Side-chain swaps in a nanobody against a DUF2384 protein

The target was a DUF2384 domain-containing protein from Azospirillum palustre.

Target sequence: MDDMVTTDRLAAMSSAEAQSLVDRLVAGRPVLAQALSVMPIQSPHMRYQWLVTSDTVIPGDITPLEAADRHDPTLDEVIVDLARGHGAD

Starting nanobody, numbered sequentially along the chain: QVQLQESGGGLVQSGGSLRLSCAASRNISSFIMIGWYRQAPGNQRELVASIIGRRLTQYVDSVKGRFTISRDIAENTVYLQMNSLNPEDTAVYYCKGLKYRGFSKYDYWGKGTQVTVSS

Predicted complex (target, then binder):
């Protein structure tokens, strides 16, 4: 909860601040660490935005963060595949 | 540019089967989602079946148990096996692929193939 920020605040963050934010969201959620390890996009600002933006590709039209908290192996596979697909071409 | 081309449509008797193919001009595995939509005259285009990521399949309720989506990465082709067809399945069937580049979505559509099921 304290790790959620507005779009305006995110845009004002340095890369180090945004990376710390991403690291805190990933802590305790191994599937997100796995997803980010295969994600071509490296910007911590863009990674944060990915984590908290809902996507219709994910069953239930939920965010990757929400999907990880469901502890559902099917959703886990989808979010890793989705992360790999961002910037794949 | 990736191009999608459907084939396998035609006229079939109620209770019959057809297999639709969607050939991609390149690298079908780069689609995060690939699948089939259909549109009957006067209706909106609707999702029929899709593959999300490596193996998650989804189907509209009206086709569950009768239709099977599959993919052959080596041949850059996705298939829709349609069994136990009924007249309500009559439509133009379209192949769709979805790619992300960064956070931009790119939709790729085929031209469609007509499926007509007679009673």
């Amino acid at each position: 909860m304290d790790d959620m920020v507005t779009t305006d605040r995110l845009a004002a963050m340095s890369s180090a601040e945004a990376q710390s934010l991403v690291d805190r969201l990933v802590a305790g959620r191994p599937v997100l660490a796995q997803a980010l390890s295969v994600m071509p996009i490296q910007s911590p600002h863009m990674r944060y935005q990915w984590l908290v933006t809902s996507d219709t590709v994910i069953p239930g039209d939920i965010t990757p963060l929400e999907a990880a908290d469901r502890h559902d192996p099917t959703l886990d596979e989808v979010i890793v595949d989705l992360a790999r697909g961002h910037g794949a071409d | 540019q990736v191009q999608l081309q459907e084939s396998g449509g035609g006229l079939v008797q109620s209770g019959g089967s057809l297999r639709l193919s969607c050939a991609a001009s390149r690298n079908i595995s780069s689609f995060i989602m690939i699948g089939w939509y259909r549109q009957a005259p006067g209706n909106q285009r609707e999702l029929v079946a899709s593959i999300i990521g490596r193996r998650l399949t989804q189907y509209v309720d009206s086709v569950k148990g009768r239709f099977t989506i599959s993919r052959d990465i080596a041949e850059n082709t996705v298939y829709l096996q349609m069994n136990s067809l009924n007249p309500e399945d009559t439509a133009v069937y379209y192949c769709k692929g979805l790619k992300y580049r960064g956070f931009s979505k790119y939709d790729y559509w085929g031209k469609g193939t007509q499926v007509t099921v007679s009673s």

All structures and outcomes here were computed, and none was measured in an experiment.

Trial 1. Swapping the binder's Ile32 to His and Arg55 to Tyr was predicted to make binding far worse. Ile32 in CDR1 had rested against target Asp81 and Leu82, while Arg55 in CDR2 formed a salt bridge with target Glu77. The variant could not be docked reliably. Losing either the aliphatic packing or the charge pair could have been responsible.

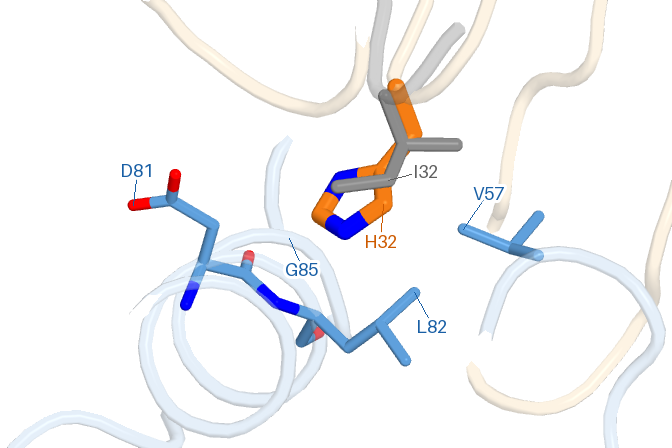
Ile32 to His beside target Asp81 and Leu82, with the old side chain gray, the new one orange and target residues blue. Each close-up shows one of several predicted models, with close polar atoms joined by dashes; the discussion ignores those that don't recur across predictions.

Trial 2. With Tyr106 changed to Trp, the modelled binder was about equivalent, and the starting design stayed. Neither ring at this CDR3 position made lasting contact with the target.

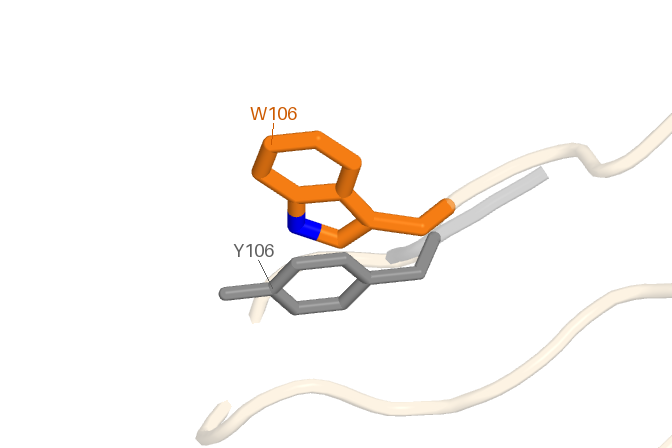
Tyr106 to Trp, with no target residue close enough to draw.

Trial 3. Leu56 to Trp was probably a neutral change for predicted binding and was not kept. Both side chains lay against target Pro59, Thr74 and Val78, so this CDR2 site seemed to have room for more bulk without rewarding it. The binder's Leu98 also reached target Val57, and its Tyr100 reached Gly85, without evident benefit.

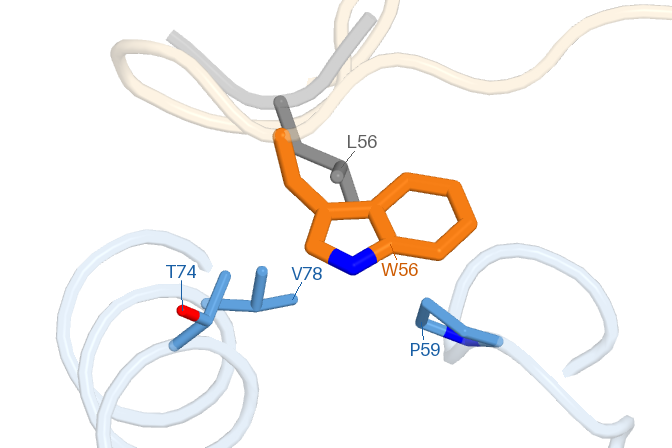
Leu56 to Trp with target Pro59, Thr74 and Val78.

Trial 4. The variant with Tyr100 to Thr and Lys105 to Ser was expected to bind much more weakly than the best design so far. In CDR3, Tyr100 had hydrogen-bonded to target Asp55 and leaned on Leu82 and His86, while Lys105 only grazed Asp55 and Thr56. No dependable pose emerged to show which swap mattered.

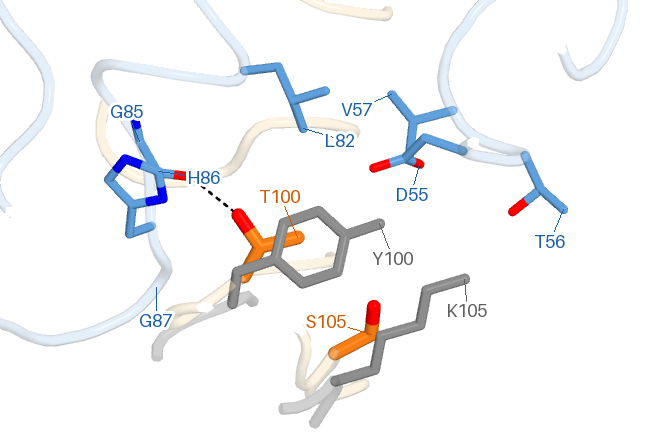
Tyr100 to Thr and Lys105 to Ser near target Asp55, Thr56, Leu82 and His86.

Trial 5. Ile32 to Val together with Tyr106 to Trp was a keeper, predicted to bind better, and became the best design so far. Val32 held on to target Leu82 but no longer touched Asp81, and Trp106 still had no stable partner. Since Trp106 alone had been neutral, Val32 was the likelier contributor, perhaps by keeping hydrophobic contact without crowding a carboxylate. The extra Leu98 and Tyr100 contacts from trial 3 returned, but they had not helped there.

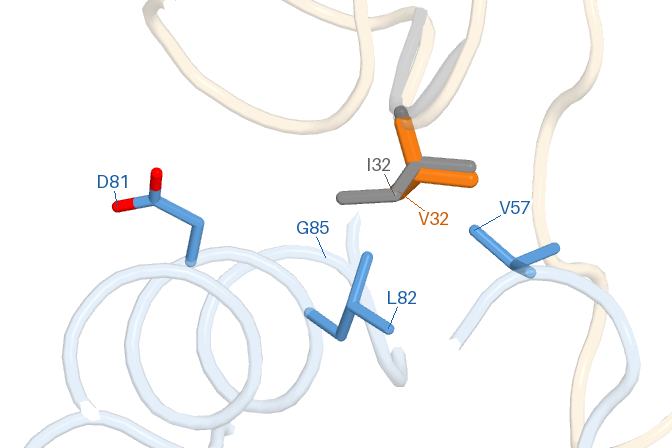
Ile32 to Val with target Val57, Asp81 and Leu82.

Trial 6. With Arg55 to Lys and Leu56 to Lys installed, the binder was computed to be inferior. Lys55 kept the salt bridge to target Glu77 but lost arginine's packing against it. Lys56 touched Thr74 and Val78 but left Pro59, which the binder's Ile52 picked up. The binder's Arg54 also lost its bridge to Glu77. Placing a charge on a largely nonpolar patch was one plausible cost.

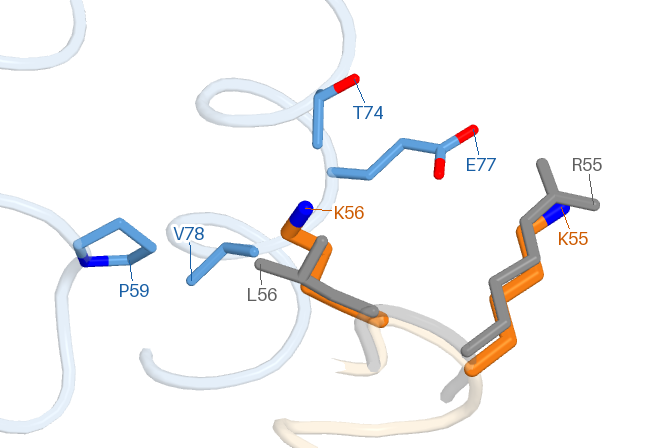
Arg55 to Lys and Leu56 to Lys with target Pro59, Thr74, Glu77 and Val78.

Trial 7. Tyr100 to Ser plus Gly102 to Leu gave a better predicted binder, and both swaps were carried forward. Ser100 traded tyrosine's contacts for a backbone-to-backbone hydrogen bond with target His86. Gly102 had bonded to His86 through its backbone, whereas Leu102 reached the hydrophobic target residues Ile41, Met46 and Trp50. The pose moved: binder Val2, Ser30 and Val32 gained contacts with Asp89, His86 and Val57 respectively, while Arg54 lost its salt bridges to Glu77 and Asp81. Nonpolar burial may have outweighed those losses, though neither swap was tested alone.

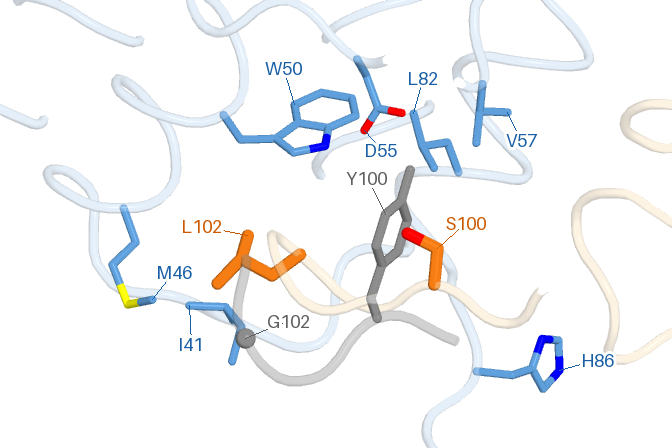
Tyr100 to Ser and Gly102 to Leu with target Ile41, Met46, Trp50 and His86.

Trial 8. Changing Ser30 to Tyr and Val32 to Pro led to far weaker expected binding than the best design so far. Ser30 had sat against target His86, and Val32 against Val57 and Leu82. The variant had no trustworthy placement. Tyrosine's bulk or proline's backbone constraint may have disturbed CDR1.

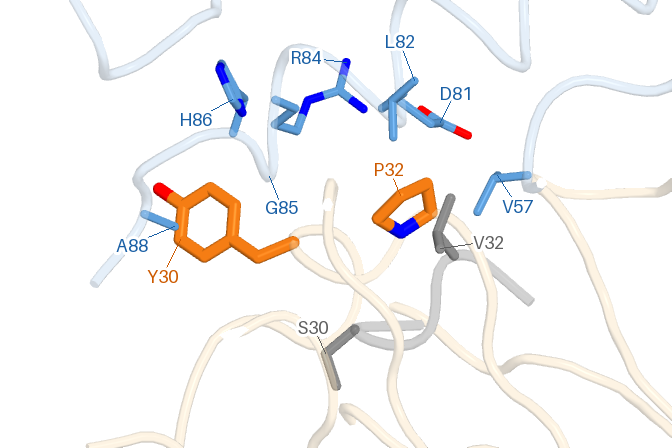
Ser30 to Tyr and Val32 to Pro near target Val57, Leu82 and His86.

Trial 9. The Gly53 to Ser variant was predicted to bind better and became the best design so far. Glycine in CDR2 had only brushed target Asp81. Serine hydrogen-bonded to it and fitted against both Asp81 and Val78. A small hydroxyl apparently suited this acidic spot on the helix, even though the binder's Leu102 lost touch with target Trp50.

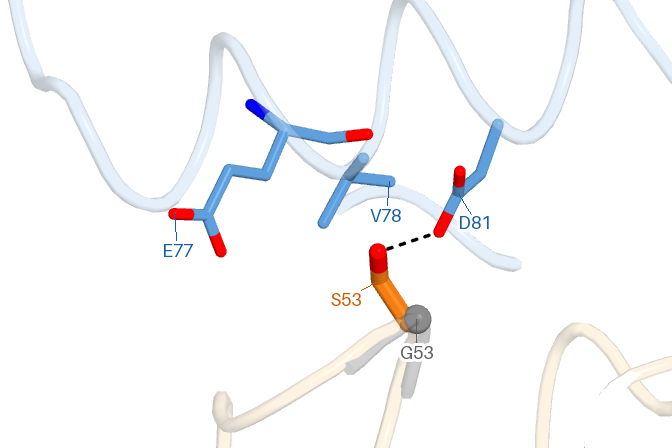
Gly53 to Ser with target Glu77, Val78 and Asp81.

Trial 10. With Val32 to Pro and Phe103 to Leu in place, the modelled binder was markedly inferior. Pro32 retained target Val57 and Leu82 and added Asp81. In CDR3, Phe103 had packed against target Gln49 and Trp50, but Leu103 lay at His86 and Gly87 instead. The pose shifted, and despite some new contacts, binder Ser53 lost its packing on Val78 and Asp81. The phenyl ring may have helped position the loop, although proline could also have done the damage.

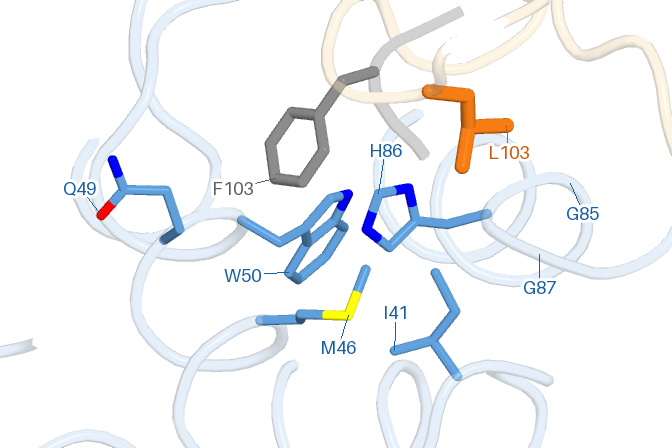
Phe103 to Leu with target Gln49, Trp50, His86 and Gly87.

Trial 11. Phe103 to Tyr with Tyr108 to Phe made a far worse binder in the prediction. Tyr103 hydrogen-bonded to the backbone of target Met46 but gave up the packing on Gln49 and Trp50. Position 108 in CDR3 lost only a glancing contact with target Ala88. The added hydroxyl at 103 was therefore the more obvious suspect, though it was not isolated.

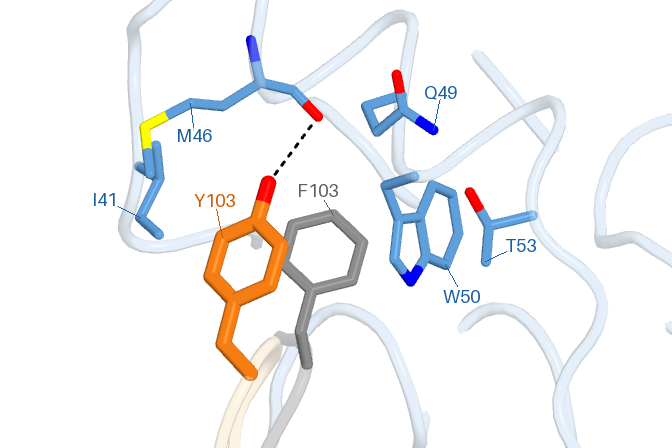
Phe103 to Tyr with target Met46, Gln49 and Trp50.

Trial 12. The variant carrying Ser29 to Trp and Tyr108 to His was expected to bind far more weakly than the best design so far. Position 29 in CDR1 skimmed target His86 before and after, and His108 lost the faint Ala88 contact. Binder Ser30 and Arg101 stopped packing on His86, while Val32 began to. These modest changes did not readily explain so large a drop.

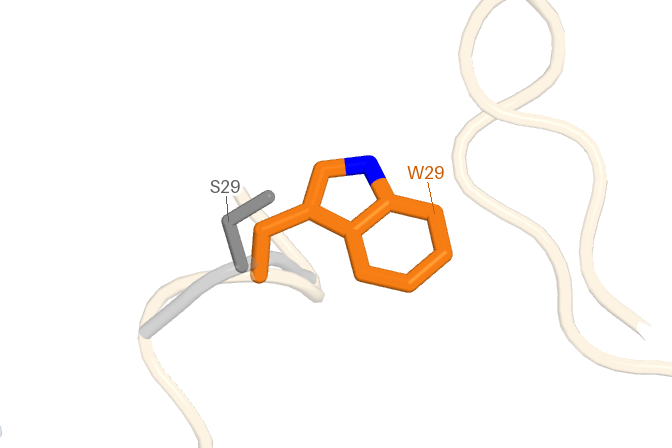
Ser29 to Trp, with no target residue near enough to draw.

Trial 13. Ser100 to Val combined with Phe103 to Gln was dropped, with much worse predicted binding. Val100 preserved the backbone bond to target His86 and added contact with Gly85. Gln103 hydrogen-bonded to Trp50 and the Ala83 backbone, and lay against Met39 and Ile41 instead of Gln49 and Trp50. Binder Val32, Leu102 and Trp106 lost their packing on Val57, Met39 and Gly87 respectively. Polar bonds seemingly could not replace the ring, though branching at 100 may also have hurt.

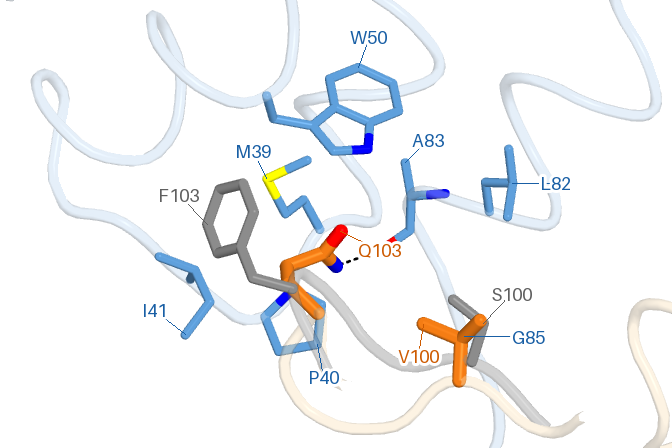
Ser100 to Val and Phe103 to Gln, with the old binder laid onto the new pose, near target Met39, Ile41, Trp50 and Gly85.

Trial 14. With Arg101 changed to Lys, the binder was computed to be equivalent, so arginine stayed. Both residues lay along target His86 and Gly87, suggesting that either long, positive side chain served at this CDR3 position.

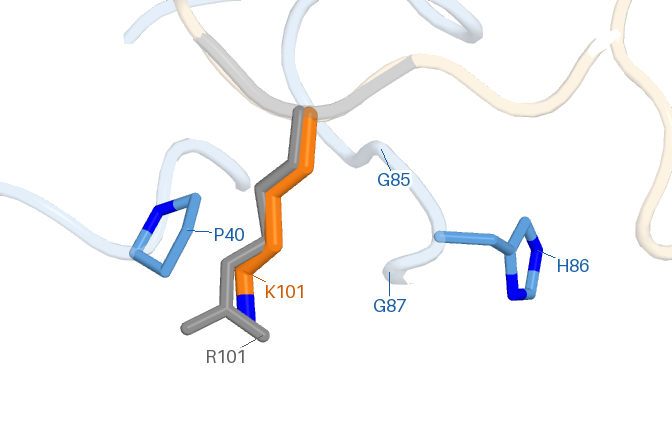
Arg101 to Lys with target His86 and Gly87.

Trial 15. Ile52 to Asn plus Arg55 to Leu gave a far poorer predicted binder, with no credible pose. Ile52 had covered target Pro59 and Val78, and Arg55 had paired with Glu77. The swaps put a polar group at a nonpolar patch and removed an acid's charged partner, and either might have been enough.

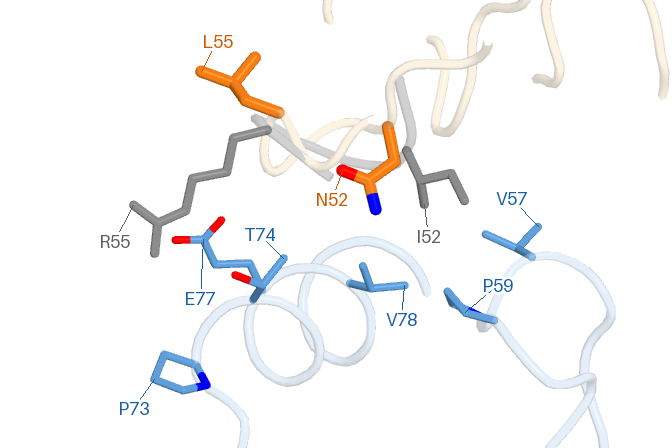
Ile52 to Asn and Arg55 to Leu, laid onto the earlier pose, near target Pro59, Glu77 and Val78.

Trial 16. The Leu56 to Phe and Phe103 to Tyr variant was expected to bind much more weakly than the best design so far. Leu56 had touched target Pro59 and Thr74, and Phe103 had touched Gln49 and Trp50, but the variant could not be placed with confidence. Trp had been tolerated at 56, albeit before the pose moved, and Tyr103 had already featured in a large loss, so suspicion fell mainly on Tyr103.

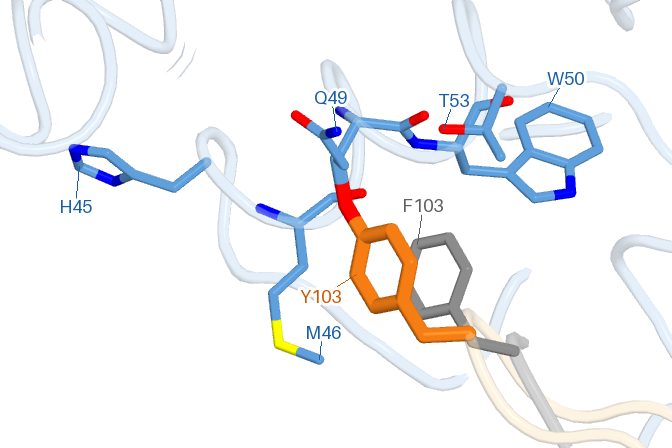
Phe103 to Tyr near target Met46, Gln49 and Trp50.

The best design overall came from trial 9 and carried Val32, Ser53, Ser100, Leu102 and Trp106. It was predicted to bind far better than the start, with a confidently modelled interface.

Final sequence: QVQLQESGGGLVQSGGSLRLSCAASRNISSFVMIGWYRQAPGNQRELVASIISRRLTQYVDSVKGRFTISRDIAENTVYLQMNSLNPEDTAVYYCKGLKSRLFSKWDYWGKGTQVTVSS

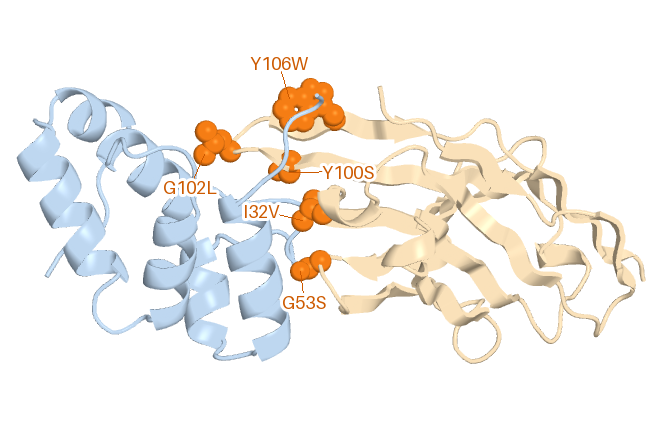
The final complex, with the target pale blue, the binder pale orange and side chains differing from the start as orange spheres.

Against this target, the predictions favored hydrophobic packing with well-placed polar partners. In CDR3, that meant Leu102 against target Met39 and Ile41, Phe103 against Gln49 and Trp50, and a small Ser100 bonded to the His86 backbone. Arg or Lys served at 101. CDR1 did best with a compact Val32 on target Val57 and Leu82. In CDR2, nonpolar Ile52 and Leu56 covered the patch around target Pro59, Ser53 hydrogen-bonded to Asp81, and Arg55 paired with Glu77. The final model also had salt bridges from binder Arg26 and Lys99 to target Asp89, and from Lys105 to Asp55.

The predictions argued against replacing Phe103, Arg55 or Tyr108, putting proline at 32 or large rings at 29 and 30, and making 52 or 56 polar. All of those changes came paired with another swap, so their individual costs remained inferences.